Side-chain swaps in a minibinder against a PaaI family thioesterase

The target was a PaaI family thioesterase from a Dehalococcoidia bacterium.

Target sequence: MSTRIMVLVSVSPETIARWQEAFRGTMMELVGFTIVSASKQLVLAEVPFKPELRQVTGLFHAGVLLTLADTAATTLANLHTPSSPEEFDPARFPLTVQLNANFIRNSETTRLVAESVPVHVGRRTIVVRTDVRDAGGRLLATVTNTLVPASDSGSNPTR

Starting binder sequence: MKQLRSAAEILEERAERDPENAEIYREVAAEIWRFLDSGGSSPEWRRRAIAALERVIAEVEKQPPDDRYLYVYLEVALEALERL

Co-folded model of the target and the binder:
Amino acid sequence: MSTRIMVLVSVSPETIARWQEAFRGTMMELVGFTIVSASKQLVLAEVPFKPELRQVTGLFHAGVLLTLADTAATTLANLHTPSSPEEFDPARFPLTVQLNANFIRNSETTRLVAESVPVHVGRRTIVVRTDVRDAGGRLLATVTNTLVPASDSGSNPTR
Amino acid sequence: MKQLRSAAEILEERAERDPENAEIYREVAAEIWRFLDSGGSSPEWRRRAIAALERVIAEVEKQPPDDRYLYVYLEVALEALERL
Repeated sequence: MSTRIMVLVSVSPETIARWQEAFRGTMMELVGFTIVSASKQLVLAEVPFKPELRQVTGLFHAGVLLTLADTAATTLANLHTPSSPEEFDPARFPLTVQLNANFIRNSETTRLVAESVPVHVGRRTIVVRTDVRDAGGRLLATVTNTLVPASDSGSNPTR
Repeated sequence: MKQLRSAAEILEERAERDPENAEIYREVAAEIWRFLDSGGSSPEWRRRAIAALERVIAEVEKQPPDDRYLYVYLEVALEALERL
């Protein structure tokens, strides 16, 4: 499927803005996480650089890369649940049960960019691969999430 | 406006690593910054930024489809300008 077609089937900017409102007061707001584009085939998200996100060498802390990747992967996985994207319900988010990261390099950059794609979508598990790149396109990390869909019982910690 | 800043900054950083496309990337980023510097409300600067984005998107589409995220950033920025 061409990239142009993937953009055309994306979640509307208005729905993404509604999701962004739900990030207020969370770690997502703290790091500056924003969704650039979202569809069942691809979530593109970013974190702009700011000094508070540095580790001691002055580059992005590895935890920021993980926060970005995990949130982007969860966003993609949520689009594969029965809920409508307009029905933003954090209690129904799929839960990450395993996260594996390979940190390849770090670089000075104006932002981190996460590209999440589905690896497997089943009834019991969803597997997402996320590549984290700098603004110039250089690969910084690869991350794999295994998620389980939320049940109609309170498997999420905040219900 | 965030989408426009993101696209302009991406283009500038890509220009540092892609000498063949550096000129068009910087040129398009400059048109986006001109629009933003106008306060984001000038119809003339809006039209110029749209035309610049359309030009660079056409160039990116001619290349192998390996640079998916640059294309998405450019399309999202174009959509944002068209909605104004």

All structures and binding outcomes here were computed, with no laboratory measurement behind them.

Round 1 made the binder swaps Arg17→Tyr and Glu61→Asp. The old residues formed salt bridges with target Asp134 and Arg4, respectively. The variant was predicted to engage the target less strongly than the starting design, which remained the baseline. Tyr17 lay against target Thr110, Ala135 and Gly136, and the shorter Asp61 kept no lasting contact. The new packing probably could not repay both lost bridges.

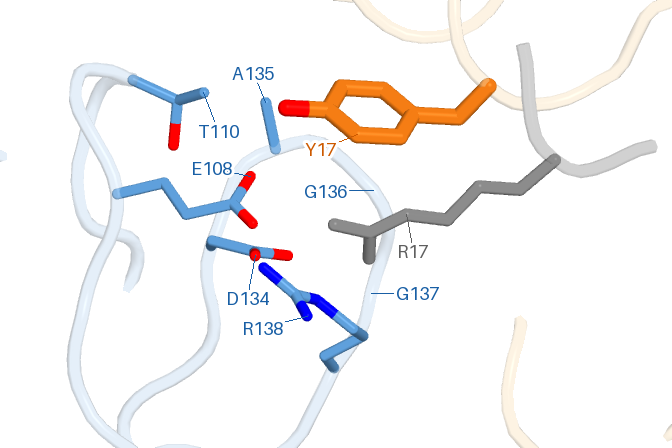
Arg17→Tyr near target Thr110 and Asp134, with the old side chain gray, the new one orange and target residues blue. Each close-up shows one of several predicted models, with close polar atoms joined by dashes; the text follows the consensus of the predictions, so the two can differ.

Round 2 tried Ser6→Ala and Tyr73→Phe. Both old residues hydrogen-bonded to target Glu46, and Ser6 also to target Arg111. The prediction marked this binder as much worse. It could not be placed reliably, suggesting that one or both deleted hydroxyls helped anchor it.

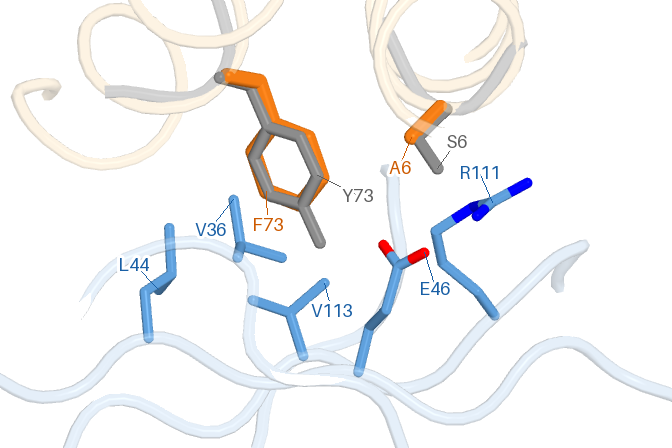
Ser6→Ala and Tyr73→Phe, overlaid on the baseline pose near target Glu46 and Arg111.

Round 3 combined Arg17→His, Glu61→Val and Tyr73→Asp. Besides the salt bridges from round 1, this involved a ring resting on target Val36, Leu44 and Val113. The swaps made predicted binding far weaker. No dependable pose emerged. Aspartate would plausibly suit neither that hydrophobic patch nor target Glu46, though its effect was not isolated.

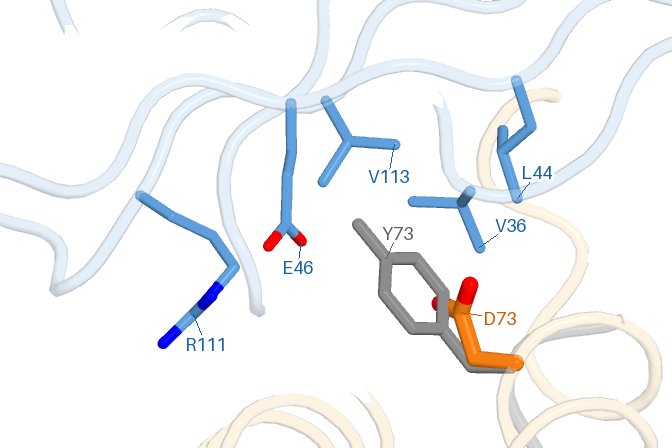
Tyr73→Asp, overlaid on the baseline pose near target Leu44 and Glu46.

Round 4 introduced Glu9→Ile and Glu61→Val, replacing the salt-bridge partners of target Arg111 and Arg4. The modelled variant held the target less strongly than the baseline did. The binder shifted, leaving Ile9 without a steady partner and Val61 against target Ile5, while binder Ser6 lost its hydrogen bonds. The charge pairs may have kept the binder aligned.

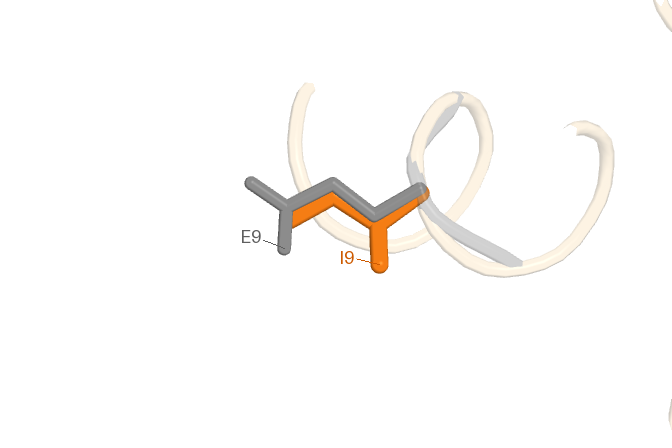
Glu9→Ile, with the old binder overlaid on the new pose and no target residue close enough to draw.

Round 5 brought Gln3→Leu, Ile10→Val and Glu79→Gln. Of the old residues, only Ile10 had steady contacts, with target Arg111 and Ala135. This binder was predicted to bind better and became the baseline. Leu3 rested on target Val36, Val10 only grazed the earlier partners, and Gln79 brushed target Val7. Leucine's added hydrophobic contact was a plausible cause, but no swap was tested alone.

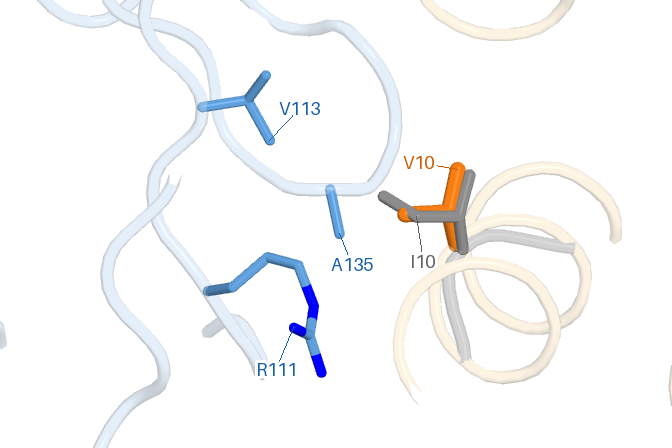
Ile10→Val beside target Arg111, Val113 and Ala135.

Round 6 tested Glu9→Gln and Val72→Asn. Glu9 paired with target Arg111, and Val72 sat against target Val7 and Leu44. The swaps made computed binding far weaker. The binder's placement became uncertain, perhaps because a charge pair vanished while a polar amide faced a hydrophobic surface.

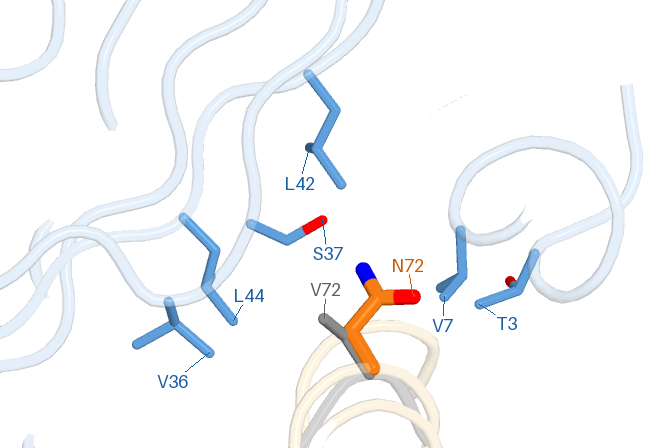
Val72→Asn, overlaid on the baseline pose near target Val7 and Leu44.

Round 7 paired Tyr25→Phe with Val72→Ile. Tyr25 had no regular target partner, whereas Val72 met target Val7 and Leu44. The variant was predicted to engage more strongly than the baseline, and both swaps were kept. Ile72 nestled against target Leu42 and Leu44, and Phe25 stayed off the interface. Isoleucine's extra carbon may have filled the patch better, although Phe25 could have helped indirectly.

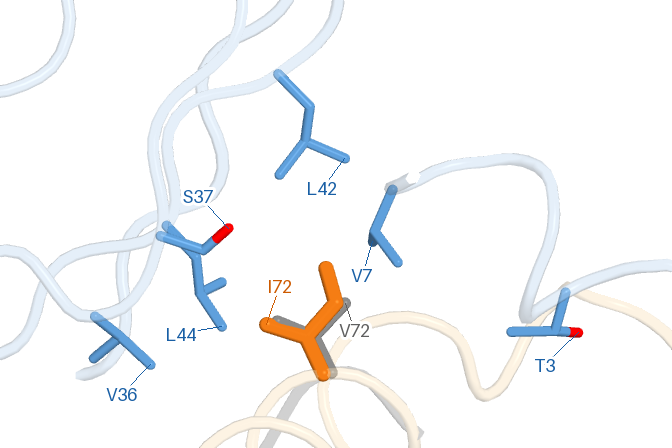
Val72→Ile beside target Val7, Leu42 and Leu44.

Round 8 made Glu9→Tyr, Val10→Lys and Glu13→Asp. Glu9 bridged to target Arg111, Val10 grazed it, and Glu13 hydrogen-bonded to target Thr109 and Thr110. The prediction labelled the binder much worse. It found no convincing pose. Lysine might have repelled the arginine, and aspartate might have fallen short of the threonines.

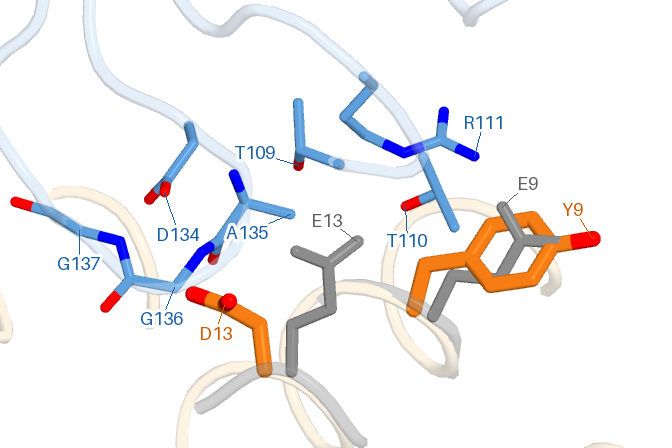
Glu13→Asp and Glu9→Tyr, overlaid on the baseline pose near target Thr109, Thr110 and Arg111.

Round 9 tried Ile72→Thr and Tyr73→Arg. Together the old residues covered target Val36, Leu42, Leu44 and Val113. These swaps weakened predicted binding greatly. No trustworthy complex resulted, probably because polar and charged groups are costly to bury against hydrocarbon.

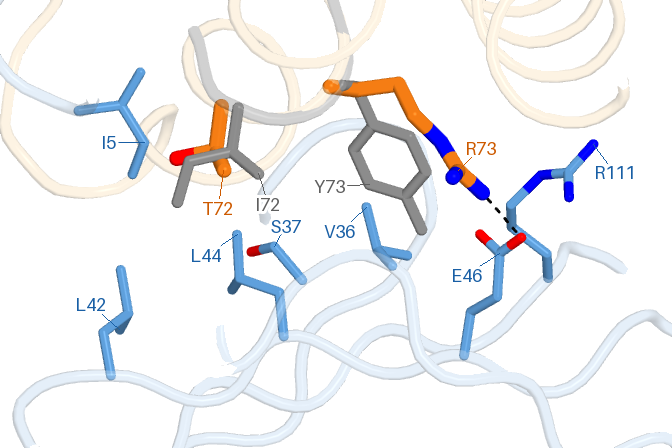
Tyr73→Arg and Ile72→Thr near target Val36, Leu42, Leu44 and Glu46.

Round 10 combined Glu9→Trp and Glu61→Asp, again replacing the partners of target Arg111 and Arg4. The variant was expected to engage far less strongly than the baseline. Trp9 leaned on target Thr110 and Arg111, while Asp61 merely skimmed target Ser2, Thr3 and Arg4. Aromatic bulk apparently did not make up for the missing salt bridges.

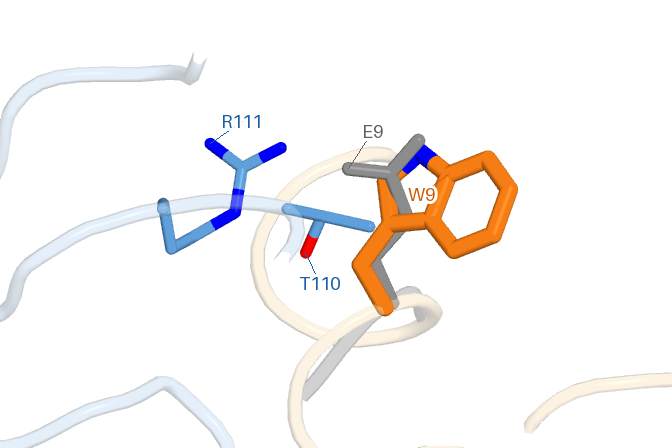
Glu9→Trp beside target Thr110 and Arg111.

Round 11 introduced Val56→Ala in helix 3 and Pro64→Gly in a loop. Neither old residue touched the target consistently. The binder was predicted to bind better and became the baseline. The new residues also stayed off the interface, but binder Arg17 gained a hydrogen bond to target Ser107, and binder Glu9 and Arg14 regained packing with target Arg111 and Gly136. Direct contacts did not explain the gain; a subtle backbone adjustment was possible.

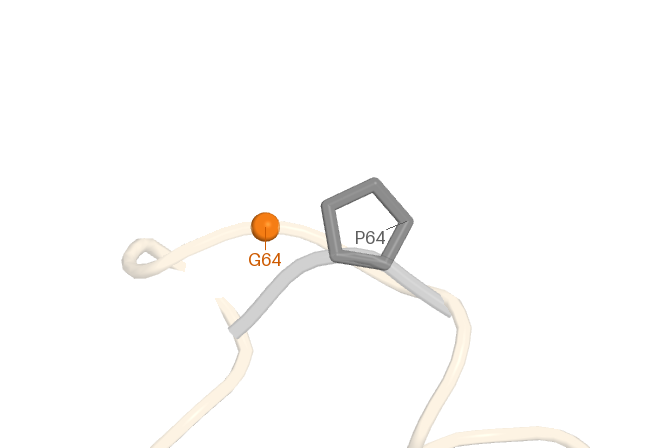
Pro64→Gly, with no target residue close enough to draw.

Round 12 tested Ile57→Gln and Glu75→Val. Ile57 brushed target Arg4, and Glu75 lay on target Val7. The swaps made modelled binding weaker. Both contacts persisted, but the salt bridge from binder Asp66 to target Arg133 disappeared, as did the bond to target Ser107, suggesting an indirect cost.

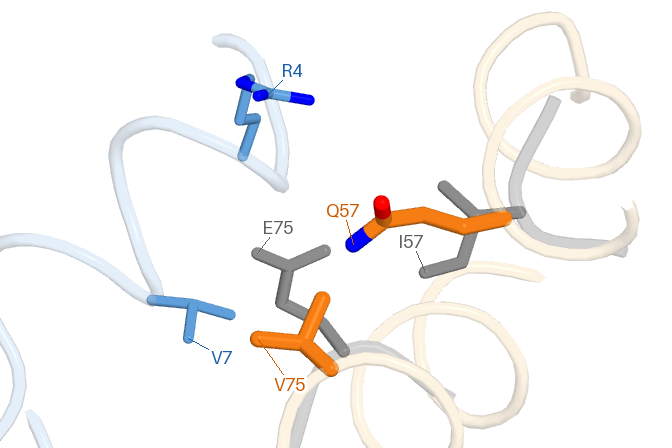
Glu75→Val and Ile57→Gln near target Arg4 and Val7.

Round 13 brought Ser6→Tyr, Glu13→Asp and Glu61→Gln. Ser6 bonded to target Glu46 and Arg111, Glu13 held target Thr109 and Thr110, and Glu61 by now only grazed target Arg4. The variant was predicted to engage much less strongly than the baseline. Its position was unresolved, with crowding by tyrosine and the short reach of aspartate both possible causes.

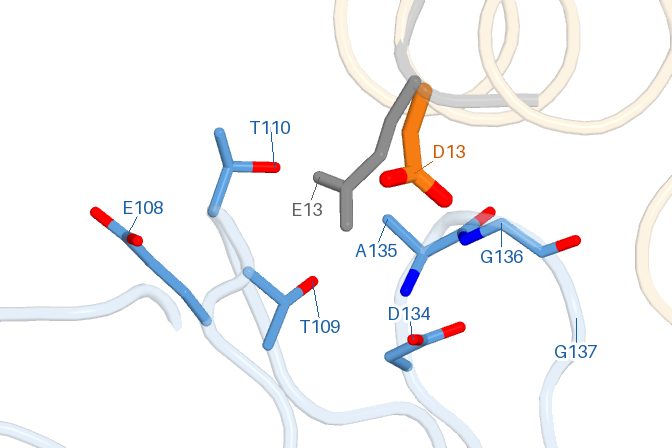
Glu13→Asp, overlaid on the baseline pose near target Thr109 and Thr110.

Round 14 paired Lys2→Pro with Ile72→Asp. Lys2 hydrogen-bonded to target Thr34, and Ile72 contacted target Thr3, Val7, Leu42 and Leu44. The computed verdict was a far worse binder. No reliable pose appeared. Aspartate probably put a charge into the hydrophobic patch, and proline could not have donated lysine's hydrogen bond.

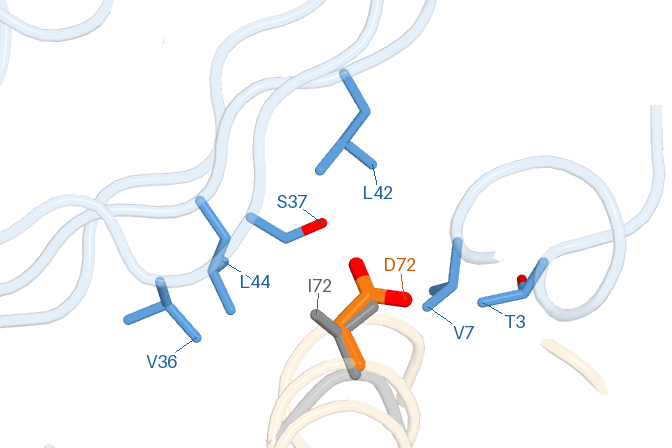
Ile72→Asp, overlaid on the baseline pose near target Val7, Leu42 and Leu44.

Round 15 made Glu13→Leu and Glu75→Lys. Glu13 bonded to target Thr109 and Thr110, and Glu75 touched target Val7. The swaps made predicted binding much weaker. Leu13 settled against target Thr110, Ala135 and Gly136 without hydrogen bonds, and Lys75 had no stable partner. Packing alone seemed insufficient at this loop, though lysine may have shared the blame.

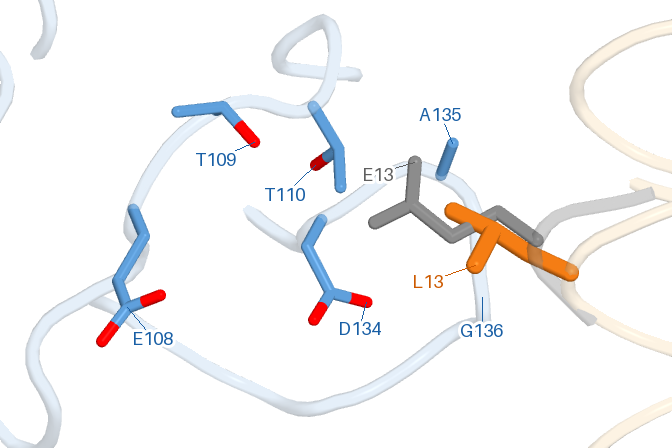
Glu13→Leu beside target Thr109, Thr110 and Ala135.

Round 16 tried Val10→Ala, Glu13→Gln and Glu61→Asn. Glu13 held the same threonines, while Val10 lightly touched target Arg111 and Ala135, and Glu61 target Arg4. The modelled variant engaged far less strongly than the baseline. It lacked a credible pose, so contacts offered no explanation. Glutamine retained glutamate's length, hinting that charge mattered, but the other swaps clouded that inference.

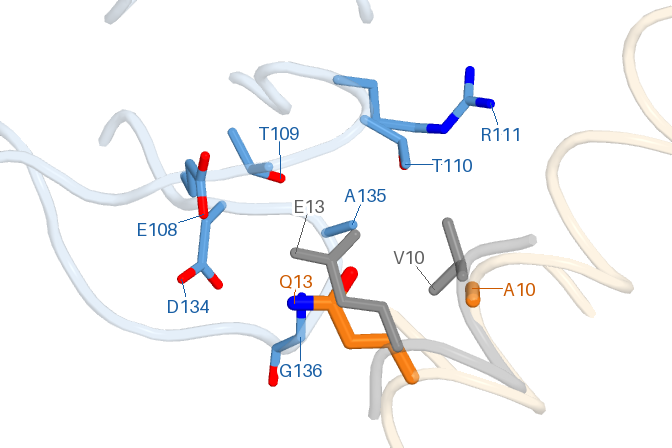
Glu13→Gln and Val10→Ala near target Thr109, Thr110, Arg111 and Ala135.

Round 17 combined Arg14→Ser, Ile72→Met and Arg83→Asn. Arg14 lay on target Gly136, Ile72 in the patch around target Leu44, and Arg83 on target Pro13. The binder was predicted to bind much worse. It could not be positioned with confidence. Flexible methionine may have fitted less well than branched isoleucine, or the arginine contacts may have mattered.

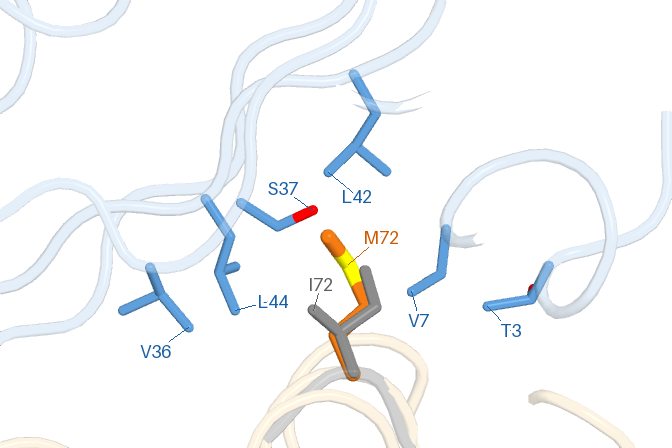
Ile72→Met, overlaid on the baseline pose near target Val7, Leu42 and Leu44.

The best design came from round 11 and was predicted to bind far better than the start. It carried Gln3→Leu, Ile10→Val, Tyr25→Phe, Val56→Ala, Pro64→Gly, Val72→Ile and Glu79→Gln.

Final binder sequence: MKLLRSAAEVLEERAERDPENAEIFREVAAEIWRFLDSGGSSPEWRRRAIAALERAIAEVEKQGPDDRYLYIYLEVALQALERL

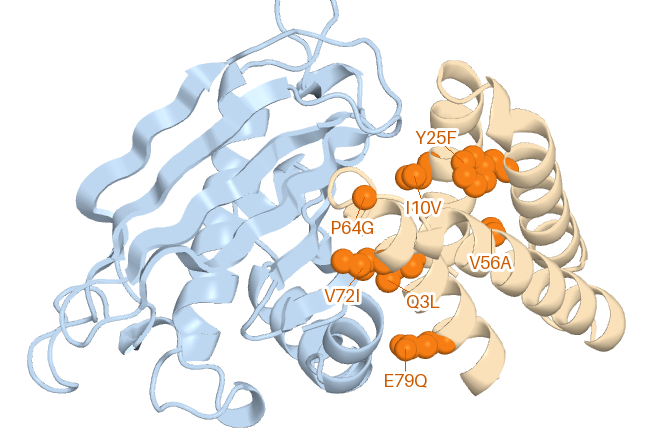
The final complex, with the target pale blue, the binder pale orange and side chains that differ from the start as orange spheres.

The predictions favored a hydrophobic face on binder helix 4, with isoleucine at 72 against target Leu42 and Leu44, and tyrosine at 73 covering target Val36 and Val113 while bonding to Glu46. Binder Leu3 extended this packing from helix 1. Binder Arg68, Tyr69 and Tyr71 also carried contacts but were never varied.

Along helix 1, the predictions favored well-matched polar groups: a small hydroxyl at 6 for target Glu46 and Arg111, glutamate at 9 for target Arg111, glutamate at 13 for target Thr109 and Thr110, and arginine at 17 for target Asp134. They disfavored polar residues at binder position 72, charges at 73, replacing binder Glu61 or Glu75, and trading salt bridges or hydrogen bonds for bulk. Because swaps always came in groups, each preference remained an inference.